# Side-chain swaps in a minibinder against a bacterial DUF7508 domain-containing protein

The binder covers a helical face of a bacterial DUF7508 domain-containing protein, together with the nearby N-terminal loop. This surface mixes nonpolar side chains with charges of both signs. All structures and binding outcomes here are computed predictions, not measurements.

Target sequence: MQLRLTRPWRDLNEAEVSRLPGQLGVYELADEDGQVIYVGYAGGKSLFGLRSAVQGHIGSTRAARFRYEVNSQYMSRYHELLMLHARDDGDIPELNRATHSRRPSPVG

Starting binder, 86 residues: QNIPEENMTPDEMVEAIVKYFENAPKYLSNKEDVRRFALVVMEVFPDNKILMSYSKESLKLLELGDEARKKAMIKLKAEVKKELAQ

This is the structural model for those sequences.
């Protein structure tokens, strides 16, 4: 059973993002060096699921690439990915830390 | 920085796990999602006896029917919360 995301990275631009499914799920953003800097999700409040959630990140950070997983249990999957990053890297991703006042926590 | 346990106090771990299950969607009826979650907890917290016991018990609950599993998960969450509060 694969615990981590395994899809290939895609460039974070309008062309690639427009091809995302309009479904619920989770995503990761990486910088140019391939370091994961953010874990996010597309829940019931996202108008077009993963497509609109990831589109909102274009040009707003140093994120250069994304990958995703379609998953209707997106909150469960989101917490799993944060825990795995905390184990792998010693903390949750940088941009997730910026949205939390306290560190270190593998779950937001 | 490669020592994950130093990043959370016991109370933070209890709160995170309890909050996750309190807000959990219907993944308790999806056996594959329950299994993946238990395996993640076991990989992330291998030295935490309470979380390991919880994860192993969750895997056993996969053999139950949906109603019995939902009831058992509620009881399991209460037991974990009680043990971690001591």
């Amino acid at each position: 059973m694969q615990l981590r995301l395994t899809r290939p990275w895609r460039d974070l631009n309008e062309a690639e993002v427009s091809r995302l499914p309009g479904q619920l799920g989770v995503y990761e953003l990486a910088d140019e060096d391939g370091q994961v800097i953010y874990v996010g999700y597309a829940g019931g409040k996202s108008l077009f699921g993963l497509r609109s959630a990831v589109q909102g990140h274009i040009g707003s950070t140093r994120a250069a690439r994304f990958r995703y997983e379609v998953n209707s249990q997106y909150m469960s999957r989101y917490h799993e990915l944060l825990m795995l990053h905390a184990r792998d890297d010693g903390d949750i991703p940088e941009l997730n830390r910026a949205t939390h006042s306290r560190r270190p926590s593998p779950v937001g | 920085q490669n020592i994950p346990e130093e990043n959370m106090t016991p109370d933070e771990m209890v709160e995170a796990i309890v909050k996750y299950f309190e807000n959990a969607p219907k993944y308790l009826s999806n056996k594959e999602d329950v299994r993946r979650f238990a395996l993640v907890v076991m990989e992330v917290f291998p030295d935490n006896k309470i979380l390991m016991s919880y994860s192993k018990e969750s895997l056993k609950l996969l053999e139950l029917g949906d109603e019995a599993r939902k009831k058992a998960m509620i009881k399991l969450k209460a037991e974990v919360k009680k043990e971690l509060a001591q």

Initially, the binder's second helix supplies most contacts. Its V40 and V44 meet target M83 and L84, while its R36 and E43 form salt bridges with target E80 and R4, respectively. Each round applies swaps to the best binder so far, the incumbent, and is compared with it.

## Round 1: Y20F + P25E + V44I

In this model, Y20F + P25E + V44I appears to leave the binder worse at binding the target. Y20 loses its hydroxyl beside target S76, V44 grows against target M83, L84 and R87, and P25 had no lasting contact. Crowding at position 44 is possible, but the variant cannot be placed reliably.

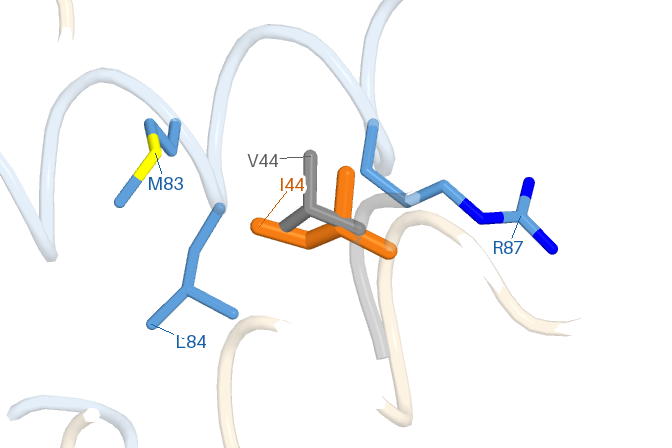
V44I beside target M83, L84 and R87, with the old side chain gray, the new one orange and target residues blue. Only one of the repeated predictions is pictured each time, with dashes for its possible hydrogen bonds; only those that persist from model to model count as bonds in the text.

## Round 2: P25A + E32D + V40A

Under P25A + E32D + V40A, predicted affinity moves sharply downward. No dependable complex emerges. V40 lay among target L3, E80, M83 and L84, where alanine would plausibly leave a gap. However, E32D also shortens a contact with target M1, and P25A loosens a loop.

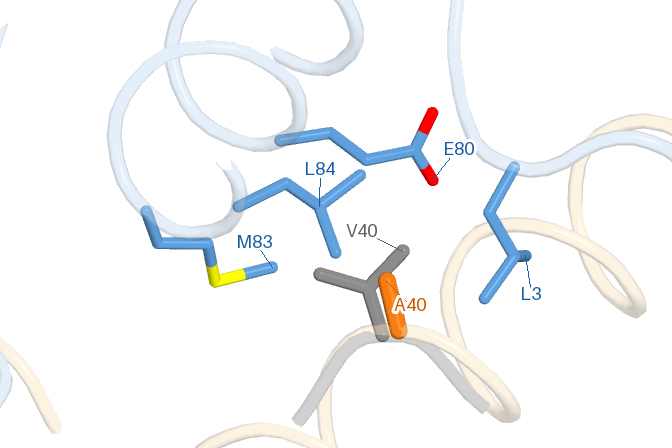
V40A with target L3, E80, M83 and L84.

## Round 3: P4I + E32K + E43I

Predicted affinity following P4I + E32K + E43I turns out lower. In a shifted pose, I43 keeps the backbone hydrogen bond to target R87 but cannot form the salt bridge to target R4, a plausible cost. K32 only grazes target M1, and I4 brushes target H100.

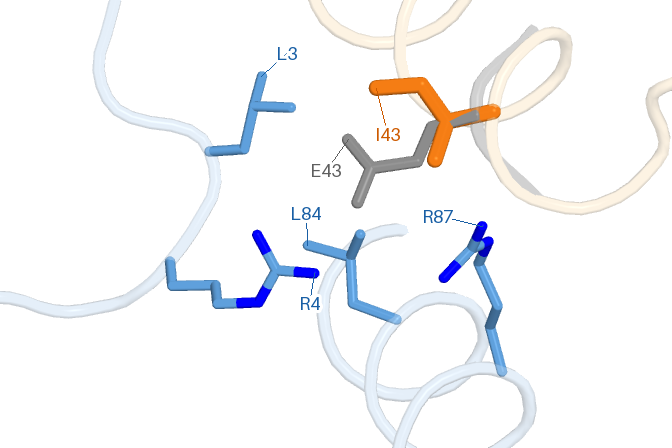
E43I with target L3, R4, L84 and R87.

## Round 4: Y27I + R36K

Relative to the incumbent, still the starting design, Y27I + R36K probably binds far worse. Y27 rested against target Q73, while R36 spanned target M1, R77 and E80. Lysine keeps the charge but lacks arginine's broad, flat hydrogen-bonding group. That may matter, although the variant's placement is too uncertain to tell.

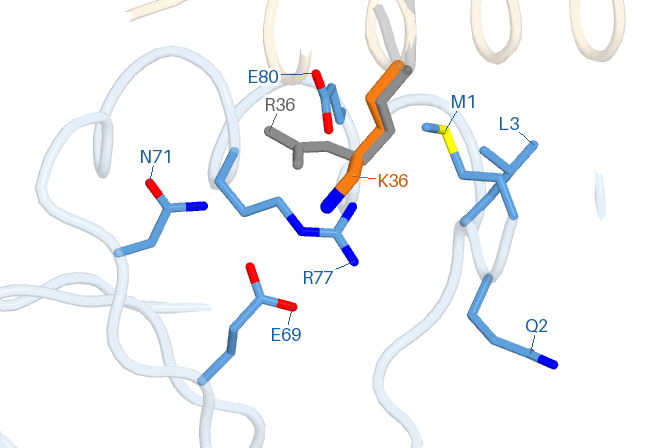
R36K with target residues including M1, R77 and E80.

## Round 5: M8F + F45V + E57K

The model suggests that M8F + F45V + E57K improves binding, and all three swaps are kept. M8 only skimmed target P104, whereas F8 settles against target L82, A86 and I92, a nonpolar patch suited to an aromatic ring. V45 gives up the contact with target M83, and position 57 stays off the interface.

The binder also shifts, bringing its M13, I17 and P46 against target A86, M83 and R87, respectively. This wider coverage may explain the gain.

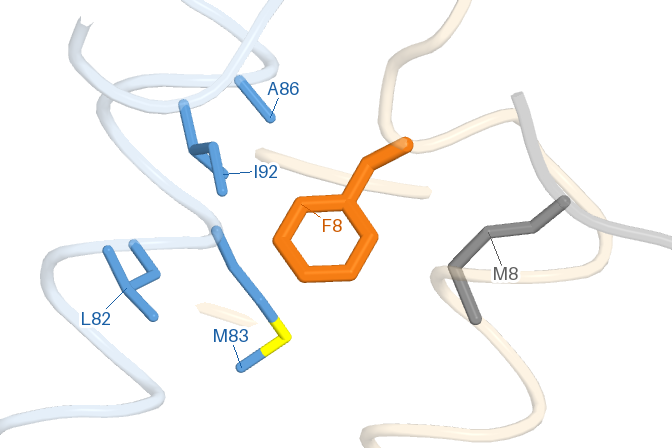
M8F with target L82, M83, A86 and I92, the old binder overlaid on the new pose.

## Round 6: E6Q + N7H

With E6Q + N7H, computed affinity rises, making this the incumbent. Q6 lightly meets target D91, and H7 trades asparagine's firmer contact with D91 for glancing ones with target G90, D91 and R97. Removing a negative charge near D91 may help, but such faint contacts explain little.

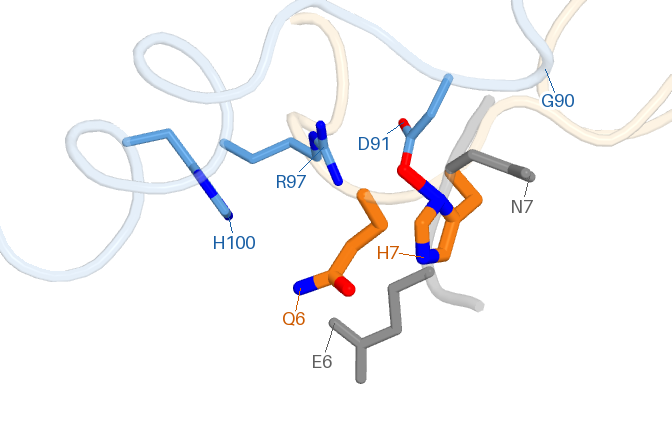
N7H and E6Q near target G90, D91, R97 and H100.

## Round 7: Q6E + A24R

Modeled affinity after Q6E + A24R comes out lower. Position 6 regains its charge and loses its light touch on target D91. R24, like the alanine before it, finds no stable partner. Repulsion from D91 is conceivable, though the contacts do not establish it.

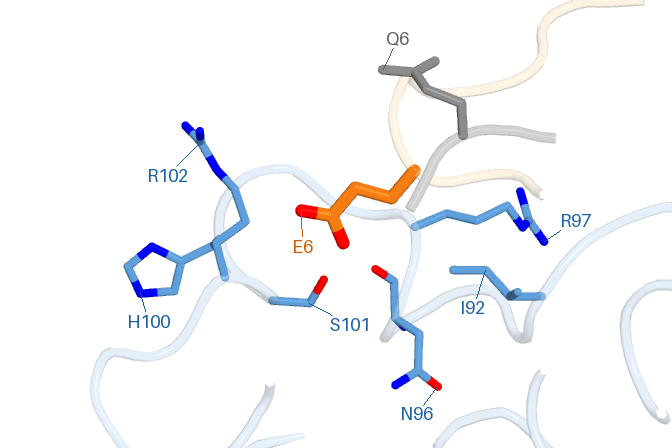
Q6E with target residues including I92, R97 and H100.

## Round 8: Y20S + R36K + L39F

Compared with the incumbent, Y20S + R36K + L39F probably binds much more weakly. Y20 hydrogen-bonded to target S76 and leaned on target H79, R36 paired with target E80, and L39 lay against target M1 and L3. With all three altered and no credible pose, the cause is unresolved.

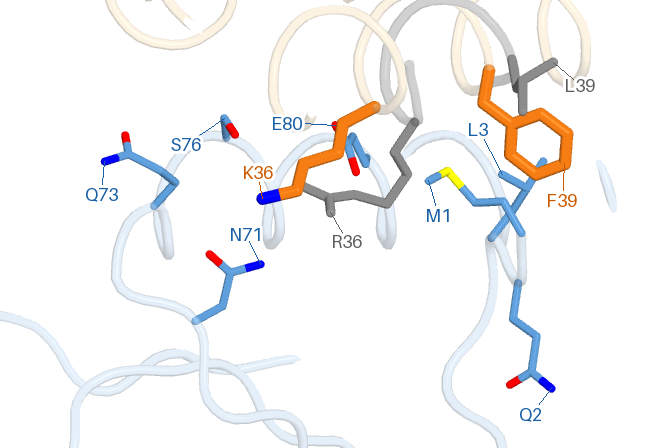
R36K and L39F near target M1, L3 and E80, the variant overlaid on the earlier design's pose.

## Round 9: Q6E + Y54F

In the model, Q6E + Y54F seems to weaken binding. E6 skims target G90 and D91, position 54 remains off the interface, and binder Y27 gains contact with target Q73. This second decline with Q6E is consistent with an acid being unwelcome near D91, though neither round isolates it.

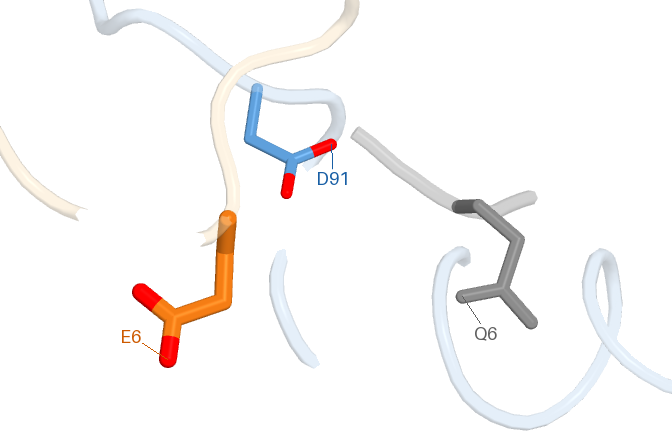
Q6E beside target D91, the old binder overlaid on the new pose.

## Round 10: I3T + M13Q + Y20N

Under I3T + M13Q + Y20N, predicted affinity scarcely moves, and the incumbent stays. N20 preserves the hydrogen bond to target S76 but loses target H79. Q13 retains target M83 while releasing A86 and R87, and position 3 makes no steady contact either way. Binder R36 exchanges packing against target E80 for L3. A ring at position 20 thus seems dispensable here, perhaps because the hydrogen bond survives.

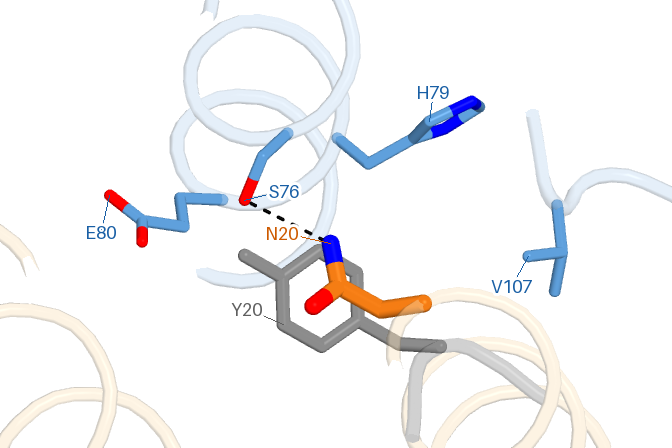
Y20N with target S76, H79 and E80.

## Round 11: A16S + A24R + F37E

Predicted affinity following A16S + A24R + F37E turns out higher, and the trio is carried forward. R24 now hydrogen-bonds to target S76 and forms a salt bridge with target E80, which position 37 no longer touches. S16 gains contact with target M83.

As the pose shifts, binder Y20 hydrogen-bonds to target E80 and binder D33 to target Q73, while the I17 contact with target M83 and the V40 contact with target L84 lapse. Since R24 found no partner in round 7, removing F37 may open its way to E80, whose charge suits polar neighbors.

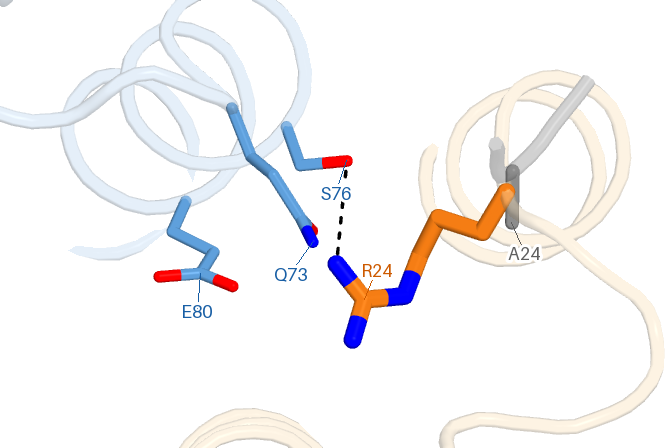
A24R with target Q73, S76 and E80.

## Round 12: N2Q + Y20F + E43R

Against the new incumbent, N2Q + Y20F + E43R probably binds far worse. The model finds no convincing arrangement. N2 had no regular partner, but F20 cannot hydrogen-bond to target E80, and R43 would confront target R4 with a like charge. Either could be costly.

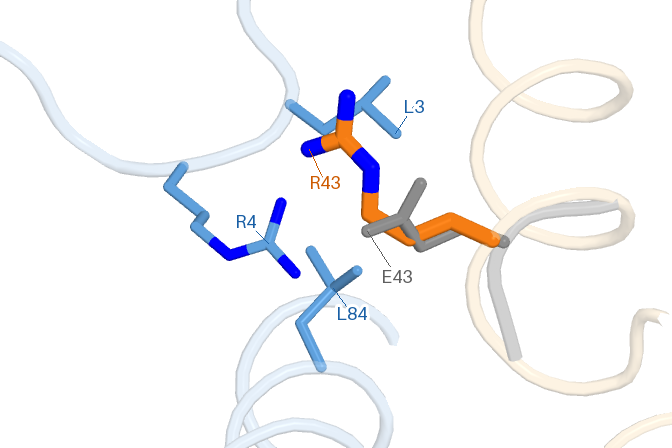
E43R near target L3, R4 and L84, the variant overlaid on the earlier design's pose.

## Round 13: F8M + S16K + R24H

In this model, F8M + S16K + R24H appears to impair binding severely. The swaps remove the ring against target A86 and I92, put a long, charged residue beside target M83, and shorten the side chain reaching target S76 and E80. All three recently gained contacts may suffer, but the variant's position is uncertain.

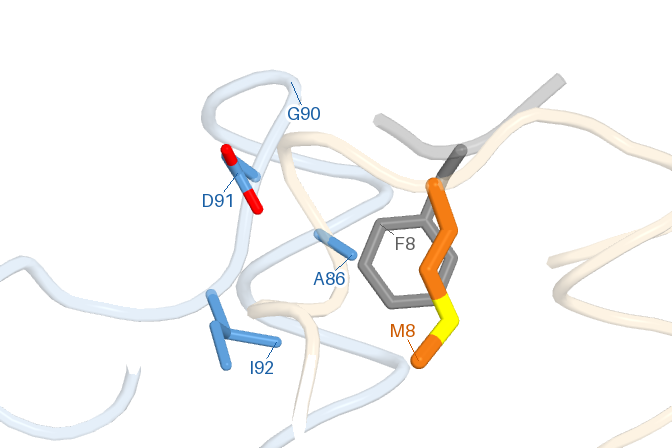
F8M near target A86 and I92, the variant overlaid on the earlier design's pose.

## Round 14: H7N + E43K

With H7N + E43K, computed affinity falls steeply. No trustworthy pose results. H7 only brushed target G90 and D91, and earlier incumbents carried asparagine there. Suspicion therefore falls mainly on K43, which cannot pair with target R4, even though nearby target D88 might welcome a positive charge.

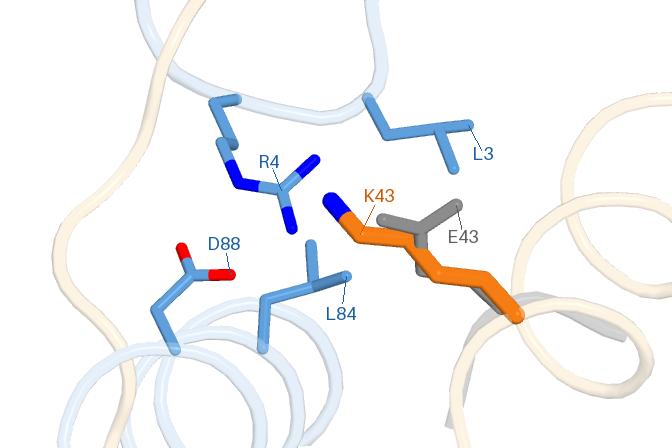
E43K near target L3, R4, L84 and D88, the variant overlaid on the earlier design's pose.

## Round 15: Y20F + R36K + E43D

Modeled affinity after Y20F + R36K + E43D comes out much lower. The binder has no well-defined placement, despite unchanged charges. F20 lacks the hydroxyl for target E80, and K36 may miss arginine's hydrogen bond to the backbone of target Q2. The shorter D43 may reach target R4, L3 and L84 less well.

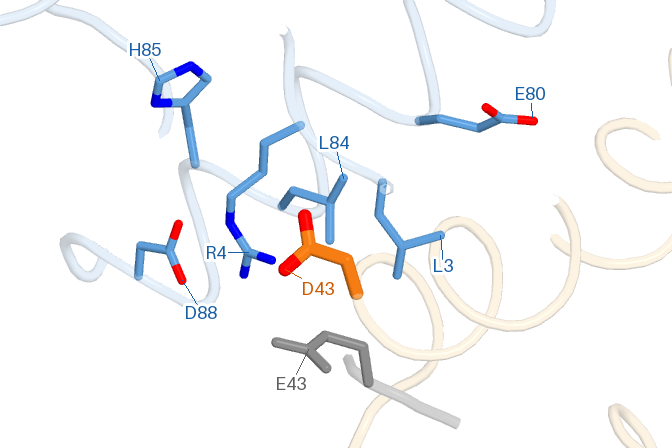
E43D near target L3, R4, L84 and D88, the variant overlaid on the earlier design's pose.

## Round 16: E5D + L39F + P46Q

Relative to the incumbent, E5D + L39F + P46Q probably binds far more weakly. E5 grazed target D91, L39 fitted against target M1 and L3, and P46 met target R87. A bulky ring at position 39, shared with round 8, may fit poorly, but no reliable complex is available to check this.

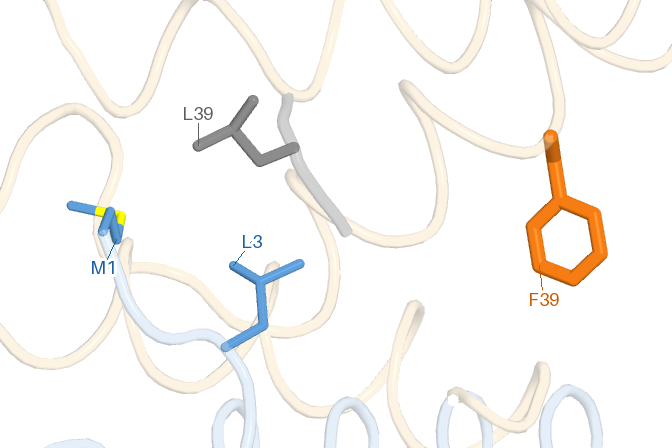
L39F near target M1 and L3, the variant overlaid on the earlier design's pose.

## The final design

The best design comes from round 11 and carries E6Q + N7H + M8F + A16S + A24R + F37E + F45V + E57K. It is predicted to bind far better than the start, with a confidently modeled interface.

Final binder: QNIPEQHFTPDEMVESIVKYFENRPKYLSNKEDVRREALVVMEVVPDNKILMSYSKKSLKLLELGDEARKKAMIKLKAEVKKELAQ

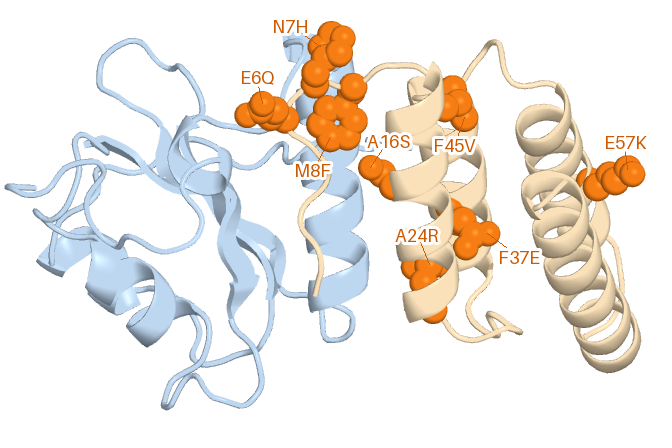
The final complex, with the target pale blue, the binder pale orange and side chains that differ from the start as orange spheres.

## What this target wants from a binder

Because every round combines swaps, preferences at single positions are inferences. The predictions favor a nonpolar center, with binder L39, V40 and V44 covering target M1, L3, M83 and L84. Binder M13 and an aromatic F8 extend this coverage to target A86 and I92, with a small S16 beside target M83.

Around that center, they favor long, well-matched polar side chains: binder E43 facing target R4, R36 reaching target Q2 and E80, and R24 pairing with target E80, in a design without F37. Position 20 seems to need a hydrogen-bonding group that reaches target S76 or E80, as tyrosine does and asparagine did in an earlier pose.

Changes to avoid, on these predictions, include replacing E43, putting lysine at 36, phenylalanine at 20 or 39, or alanine at 40, and restoring an acid at position 6 near target D91. Preserving charge or general character is no guarantee, since reach and shape appear to matter too.